# Fitting an antibody Fv to the arginines and strands of RaiA

The most distinctive residue of this site was a loop arginine, which the starting antibody Fv met with a pair of VL tyrosines. It belonged to the target, the ribosome-associated translation inhibitor RaiA from Bacteroidota.

Target sequence: MNVQIQTVHFDADSKLIDHVNKKIQKLNTFYDRIVSVDVFLKLDNFAHQIKDKTAEIRVRIPRQDLFVKHESKSFEESFDLAFDSLVNQVKRKKEKKFQ

Starting design: VH: QVQLVQSGAEVKKPGASVKVSCKAFGYTDTESDIHWVRQAPGQGLEWVGWIYPSSGGTNYAQKFQGRVTMTRDTSISTAYMELSRLRSDDTAVYYCARGSADPDLGDVLEYWGQGTMVTVSS VL: DIQMTQSPSSVSASVGDRVTIACRASQSIDDYLNWYQQRPGKAPQLLIYAASTLQSGVPSRFSGSGSGTDFTLTINSLQPEDFATYYCQQRYDYPLTFGGGTKLEIK

The two are predicted to dock like this:
């Protein structure tokens, strides 16, 4: 499973990158056919935006991709909420496989 | 109109490397994968792998793992495929092809480059 | 890897004929099958995806059918520009694999 983390319009500190990597590594416990994961952390530079920190996660699985996105006031929060949504999507895909 | 234009033909000796480019023109979506597919003279099609230009993430066919490297330069809308330790059975036309922008159809190859002939001979 | 077997390897037909090309997968691939046309000296072009969905701009004389392991490409009322080699391709699992091709020759 290949993991790519990209930051847009800011420099991420090592604690944030380590947090993202640690969470993504747990994804294999929910589904074993994952080809790759792309994480985009984006700072929105528009004035007056409170929720200006976006996390997007794209997961590559044969035949299909999963995509989740969340915005908030911090990158850790945005990533954690996007990751929770992703885990729920992965679990639903696994359950449908056994119908 | 989407168009993929590839670099020109190459002649190489066994053991060398080759790097083929694929430049996108017209409306292009950076969310689409760029695939590489080869065709030996008089033979069928063989998938080499893909690169996702937005992240640089790749997926290679096991046959090429360790010999192929796919890269991109998004500032010039160009993808690259480098194949190392060439041997005579790597002689083929190498195509780049673009998957659908629909994330559920990324392995549906909608647009193809014109192909690049790579000849490996001693 | 999923093996894709096409038959026949070549066929000769006249303008106006109906031609059928078969593609068989070594395991079920549901409807995750594409068809491509390659004219001599040209790159392949997408004809059909999802086994039976025509790509935009493809003439309605082309049709695809099948699911699971057995698939068919049909050309109704063959035209001179249909002289080409046709490939099926599965996208059910990596690596993506193609059939060996069917060369269609127009008499």
């Amino acid at each position: 499973m290949n993991v790519q983390i990209q930051t847009v319009h800011f420099d991420a500190d090592s604690k944030l990158i380590d947090h993202v990597n640690k969470k993504i590594q747990k994804l294999n416990t929910f589904y074993d056919r994952i080809v790759s994961v792309d994480v985009f952390l984006k700072l929105d530079n528009f004035a007056h935006q409170i929720k200006d920190k976006t996390a997007e996660i794209r997961v590559r699985i044969p035949r299909q991709d999963l995509f989740v996105k969340h915005e908030s006031k911090s990158f850790e929060e945005s990533f954690d909420l996007a990751f929770d949504s992703l885990v729920n999507q992965v679990k639903r895909k696994k359950e449908k496989k056994f119908q | 109109q989407v168009q993929l234009v590839q670099s020109g033909a190459e002649v190489k000796k066994p053991g060398a490397s080759v790097k083929v480019s694929c430049k996108a023109f017209g409306y292009t979506d950076t969310e689409s994968d760029i695939h590489w597919v080869r065709q030996a003279p008089g033979q069928g099609l063989e998938w080499v792998g893909w690169i996702y230009p937005s992240s640089g993430g790749t997926n290679y066919a096991q046959k090429f793992q360790g010999r192929v490297t796919m890269t991109r330069d998004t500032s010039i809308s160009t993808a690259y495929m480098e194949l190392s330790r060439l041997r005579s059975d790597d002689t083929a036309v190498y195509y780049c092809a673009r998957g659908s922008a629909d994330p559920d159809l990324g392995d549906v190859l909608e647009y193809w480059g014109q192909g690049t002939m790579v000849t490996v001979s001693s | 890897d999923i093996q894709m077997t096409q038959s026949p390897s070549s066929v000769s037909a006249s303008v106006g004929d109906r031609v059928t090309i078969a593609c068989r997968a070594s395991q079920s691939i549901d409807d995750y099958l594409n068809w491509y046309q390659q004219r001599p000296g040209k790159a392949p072009q997408l004809l059909i995806y999802a086994a039976s969905t025509l790509q935009s701009g493809v003439p309605s004389r082309f049709s695809g059918s099948g699911s699971g392991t057995d698939f068919t490409l049909t050309i109704n009322s063959l035209q001179p520009e249909d002289f080409a080699t046709y490939y099926c391709q599965q996208r059910y699992d990596y690596p993506l694999t193609f059939g060996g091709g069917t060369k269609l020759e127009i008499k």

Every structure and outcome here was computed, and none was measured at the bench. Numbering is sequential along each chain. Binder residues carry VH or VL, and unmarked residues are the target's.

That arginine was Arg63, touched by VL Tyr32 and VL Tyr92, while VL Asp93 paired with Arg33. On the target's strands, VH Asp33 paired with Arg60, and CDR-H2 reached Asn2, Gln4, Gln6, Asp38 and Arg58. Each step was made on the working design, meaning the best so far, and compared with it.

## CDR-L3 and CDR-H2

Step 1 was VL D93Q, after which the complex was predicted to be far less stable. VL Asp93 had formed a salt bridge with Arg33, and the variant could not be placed reliably on the target. Glutamine can hydrogen bond but has no charge, so losing the ion pair was the likely cause.

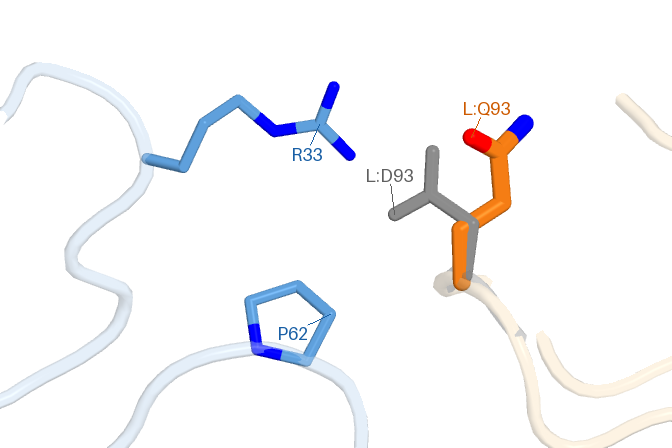
VL D93Q overlaid on the earlier pose near Arg33 and Pro62, with the old side chain gray, the new one orange and target residues blue. Each close-up shows one of several predicted models, with close polar atoms joined by dashes; only those that persist from model to model count as bonds in the text.

In step 2, VH G57Y appeared to leave the modelled binder much worse at binding. VH Gly57 had only grazed Gln4, and with tyrosine no dependable arrangement emerged. A large ring probably did not fit so close to the target's strands.

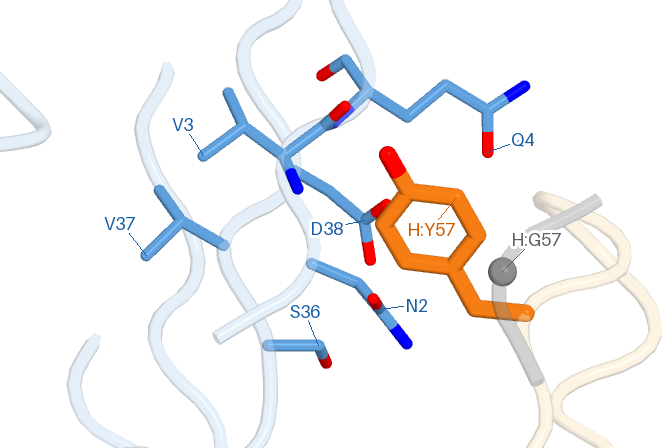
VH G57Y beside Asn2, Gln4 and Asp38.

For predicted binding, VL Y94L in step 3 was a large setback. VL Tyr94 had rested against Val35 and Pro62, whereas the leucine variant had no clear docking position. Leucine is also hydrophobic, which suggested that this patch needed the broad, flat face of a ring.

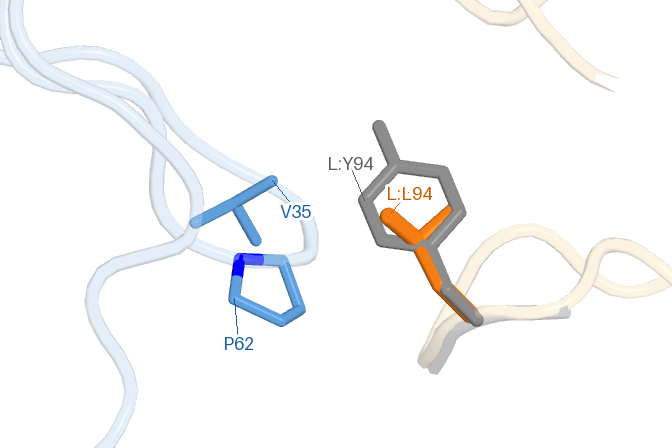
VL Y94L overlaid on the earlier pose beside Val35 and Pro62.

Following VH G57L in step 4, the computed complex was much less stable. Glycine's slight contact with Gln4 gave way to an uncertain placement of the whole binder. As with tyrosine, mostly nonpolar bulk seemed a poor match for the polar surroundings of Asn2, Gln4 and Asp38.

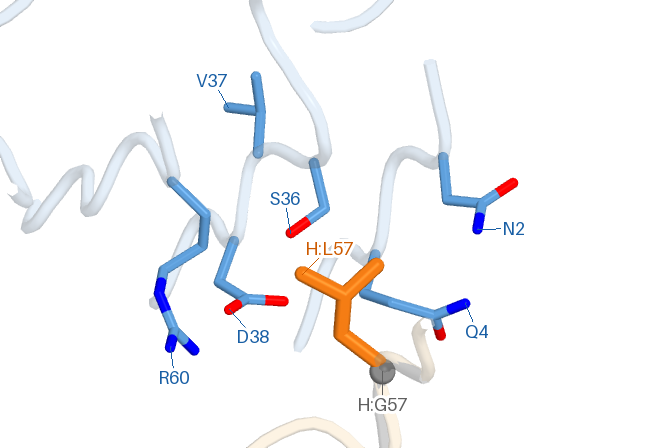
VH G57L overlaid on the earlier pose near Asn2, Gln4 and Asp38.

## Around Arg63, Arg58 and Pro62

Step 5, VL Y32A, left the binder far worse at binding in the model. VL Tyr32 in CDR-L1 had lain against Arg63, and the alanine variant found no convincing fit. An aromatic ring offers arginine a wide surface, which a methyl group presumably could not replace.

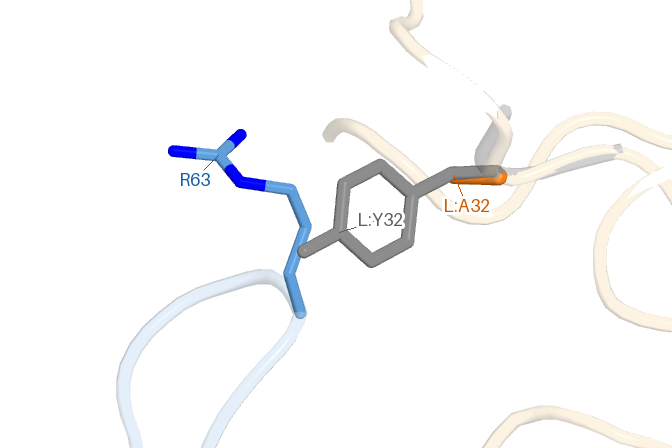
VL Y32A overlaid on the earlier pose beside Arg63.

Step 6 combined VH Y52F with VH L105N and was a long way backward in predicted binding. VH Tyr52 had touched Asp38 and Arg58 and hydrogen bonded to the latter, while VH Leu105 had no consistent target contact. The new complex was too uncertain to interpret. The missing hydroxyl, a change in CDR-H3 shape, or both could have been responsible.

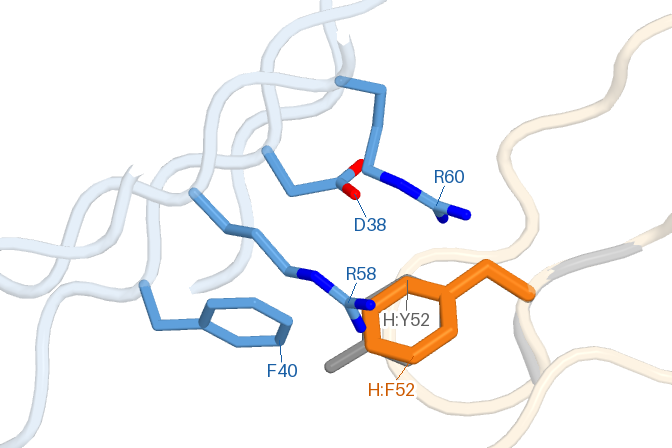
VH Y52F overlaid on the earlier pose near Asp38, Phe40 and Arg58.

After VH S54A and VL Y94F in step 7, the complex was predicted to be more stable. VL Phe94 kept the contacts with Val35 and Pro62 and added Arg60, so the tyrosine hydroxyl looked dispensable. VH Ala54 only brushed Gln6 and Phe40, where serine had made a backbone hydrogen bond to Gln6.

Elsewhere, VH Tyr52 lost its hydrogen bond to Arg58, but salt bridges appeared from VH Asp33 to Arg58 and from VH Asp107 to Arg60. These may have outweighed the lost bonds, although neither substitution could be credited alone. Both entered the working design, which until then had been the starting sequence.

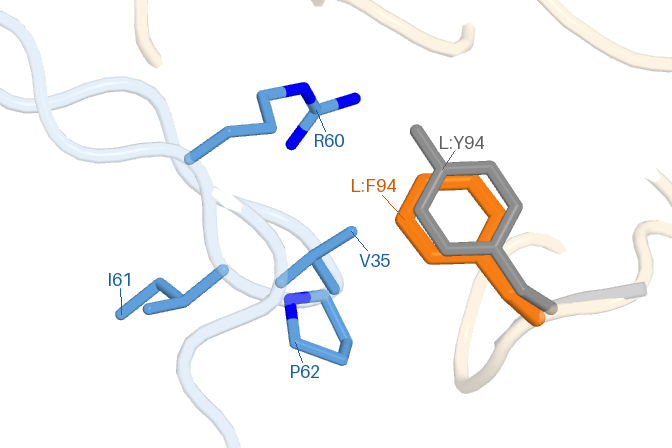
VL Y94F beside Val35, Arg60 and Pro62.

In step 8, VL Y32F appeared to make the modelled binder far worse at binding. The tyrosine's packing against Arg63 was replaced by an unreliable pose, even though only a hydroxyl had gone. That group had shown no hydrogen bond to the target, so the contacts did not explain the loss. The same swap had been tolerated at VL position 94, which shows how much a conservative substitution depends on its setting.

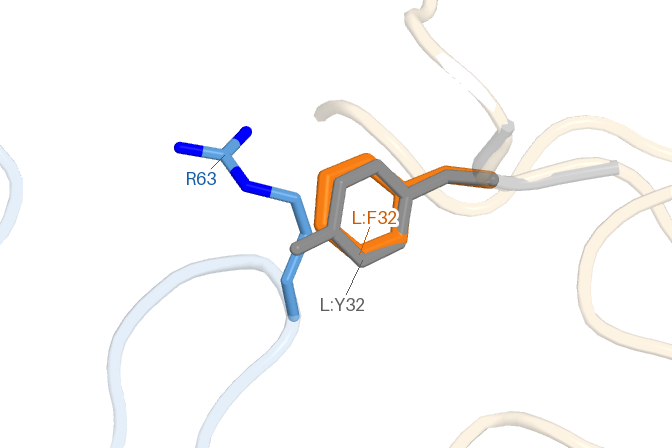
VL Y32F overlaid on the earlier pose next to Arg63.

## CDR-H3 and the neighbouring loops

In terms of predicted binding, VH G106P in step 9 was a large improvement. Glycine had scarcely reached Arg60, but proline lay against Arg60, Arg63, Gln64 and Asp65. Its ring supplied contact surface and may also have stiffened CDR-H3 in a suitable shape. Packing was lost between VH Pro103 and Asp65 and between VL Phe94 and Arg60, apparently at little cost. The proline was carried forward.

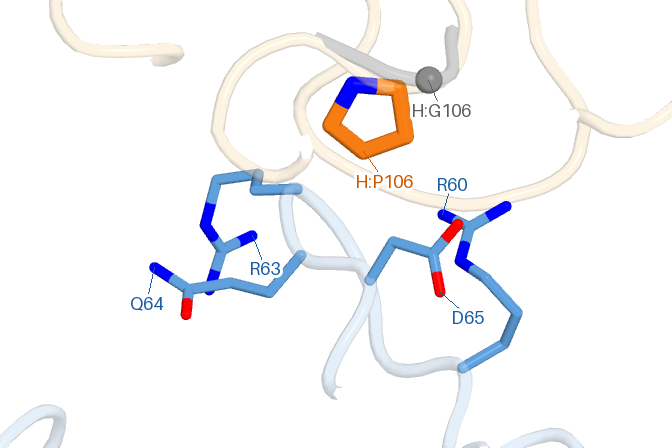
VH G106P with Arg60, Arg63, Gln64 and Asp65.

Following VH G57N and VH D104S in step 10, the computed complex was more stable. Where glycine had just skimmed Gln4, VH Asn57 contacted Asn2, Gln4 and Asp38, hydrogen bonding to Asp38 and the backbone of Asn2. Asparagine is close to leucine in size, so its polar amide probably explained why it could be accommodated here.

VH Ser104 gave up the aspartate's salt bridge with Lys93 and made no lasting contact. VH Pro103 also lost a backbone hydrogen bond with Asp65, and VH Pro106 no longer packed against Arg60. The asparagine's bonds were a plausible source of the gain, but the substitutions were not tested apart. Both joined the working design.

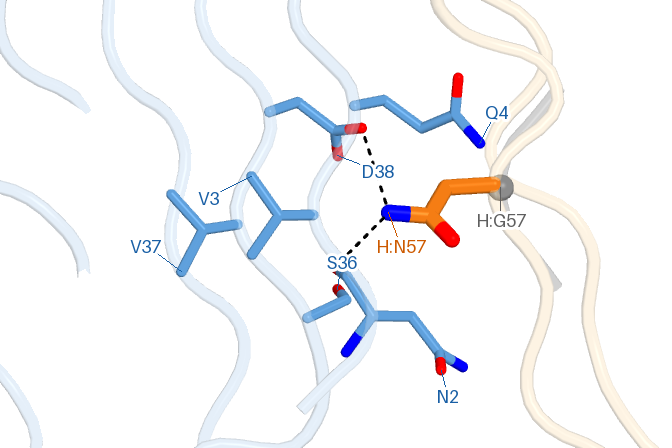
VH G57N among Asn2, Gln4 and Asp38.

Step 11 paired VH S55N with VL D93S, and the model rated the binder much worse at binding. VH Ser55 had hydrogen bonded to Asp38, made a backbone bond to Gln6 and touched Phe40, while VL Asp93 had held Arg33. The variant settled into no trustworthy position. Removing that charge again echoed step 1, though the larger asparagine might also have crowded the strands.

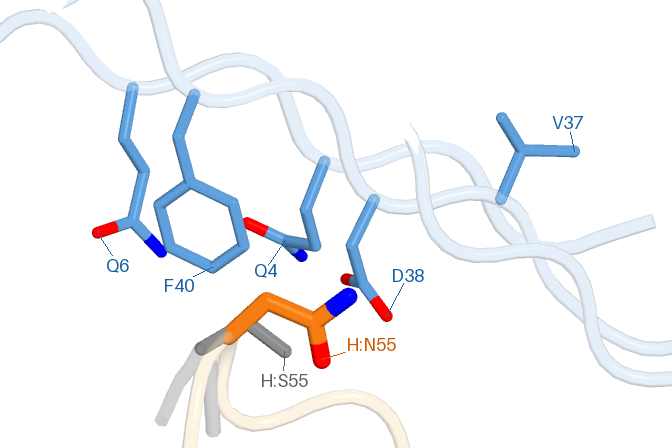
VH S55N overlaid on the earlier pose near Gln6, Asp38 and Phe40.

VH P106D with VL Y32E, in step 12, was a major loss in expected binding. Both original rings had leaned on Arg63, the proline also on Gln64 and Asp65, and the variant's placement was unresolved. Acids near an arginine can look attractive, but these removed packing surface, and VH Asp106 may have been repelled by Asp65. Their separate effects remained unknown.

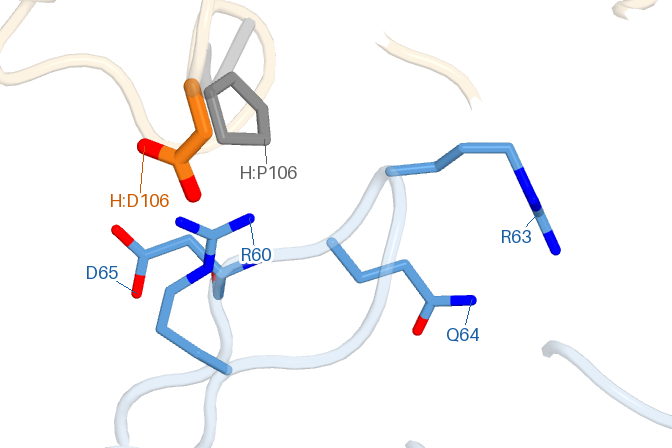
VH P106D overlaid on the earlier pose near Arg63, Gln64 and Asp65.

## The VL aromatics and the VH loop edges

With VL F94R in step 13, the complex was predicted to be far less stable. Phenylalanine had covered Val35 and Pro62, whereas arginine only grazed Val35 and Arg60. VH Tyr52, VH Asn57 and VH Pro103 gained hydrogen bonds, but the salt bridge from VH Asp107 to Arg60 disappeared. Lost ring packing and an extra positive charge near Arg60 were the likely problems.

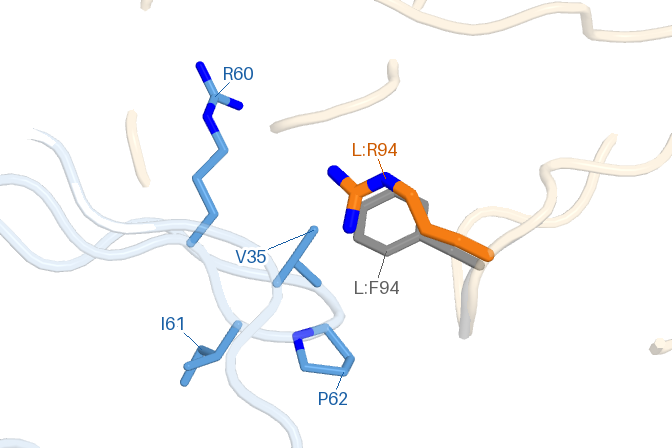
VL F94R beside Val35, Arg60 and Pro62.

In step 14, VH E110D left the modelled binder no better or worse at binding. Neither acid at this CDR-H3 position made a persistent target contact, which probably explained why shortening it mattered little. VL Arg91 lost its hydrogen bond to the Arg63 backbone without an evident penalty. The working design kept glutamate.

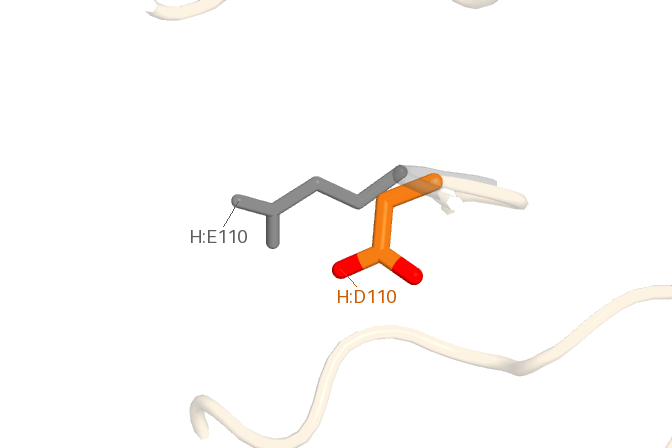
VH E110D, with no target residue close enough to be drawn.

For predicted binding, VH T58I with VL Y32W in step 15 was neither a gain nor a loss. VH Ile58 retained the bond to Asn2, as suits a contact made through the backbone, and VH Asn57 gained a bond to the Val37 backbone. VL Trp32 lay against Arg63 as tyrosine had. Unlike phenylalanine, both of those aromatics carry a hydrogen bond donor, so polarity or extra size may have mattered. Neither substitution was kept.

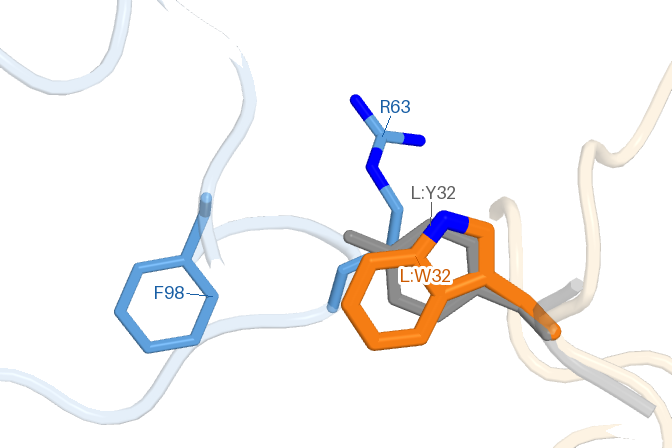
VL Y32W with Arg63 and Phe98.

Following VL F94Q in step 16, the computed complex was less stable. Glutamine made only glancing contact with Val35 and Arg60, in place of the ring's packing on Val35 and Pro62. VH Pro103 gained backbone bonds to Gln64 and Asp65, VH Pro106 traded Asp65 for Arg60, and VH Tyr52 lost contact with Phe40. The drop was milder than with arginine, but again pointed to a need for an aromatic ring, and phenylalanine stayed.

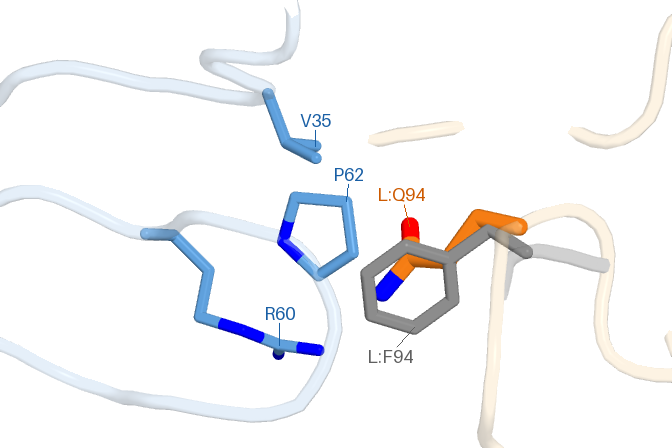
VL F94Q beside Val35, Arg60 and Pro62.

## The whole interface

The best design was the one from step 10, carrying VH S54A, G57N, D104S and G106P together with VL Y94F. It was predicted to bind far better than the start, with a confidently modelled interface.

Final design: VH: QVQLVQSGAEVKKPGASVKVSCKAFGYTDTESDIHWVRQAPGQGLEWVGWIYPASGNTNYAQKFQGRVTMTRDTSISTAYMELSRLRSDDTAVYYCARGSADPSLPDVLEYWGQGTMVTVSS VL: DIQMTQSPSSVSASVGDRVTIACRASQSIDDYLNWYQQRPGKAPQLLIYAASTLQSGVPSRFSGSGSGTDFTLTINSLQPEDFATYYCQQRYDFPLTFGGGTKLEIK

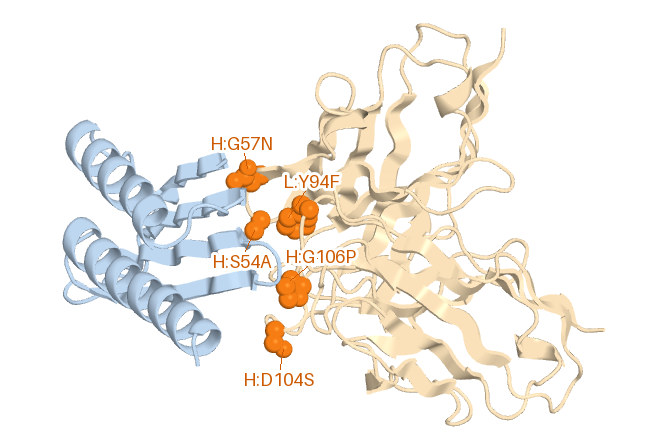
The final complex, with the target pale blue, the binder pale orange and side chains that differ from the start as orange spheres.

The predictions favored meeting this target's arginines with acids at specific places: VH Asp33 for Arg58 and Arg60, VH Asp107 for Arg60, and VL Asp93 for Arg33. Around Arg63 they favored rings, with proline at VH 106 and tyrosine or tryptophan at VL 32, alongside the unchanged VL Tyr92. Val35 and Pro62 were best covered by phenylalanine or tyrosine at VL 94. Along the strands, the preferred design used small polar side chains, VH Ser55 and VH Asn57, to bond with Asp38, while VH Trp50 and VH Tyr52 lay against Arg60 and Arg58.

The same predictions argued against neutralizing VL Asp93, putting hydrophobic bulk at VH 57, removing the ring at VL 94, or trimming VL Tyr32 even to phenylalanine. The warnings against VH Y52F, L105N, S55N and P106D were less certain, because each came only with a second substitution.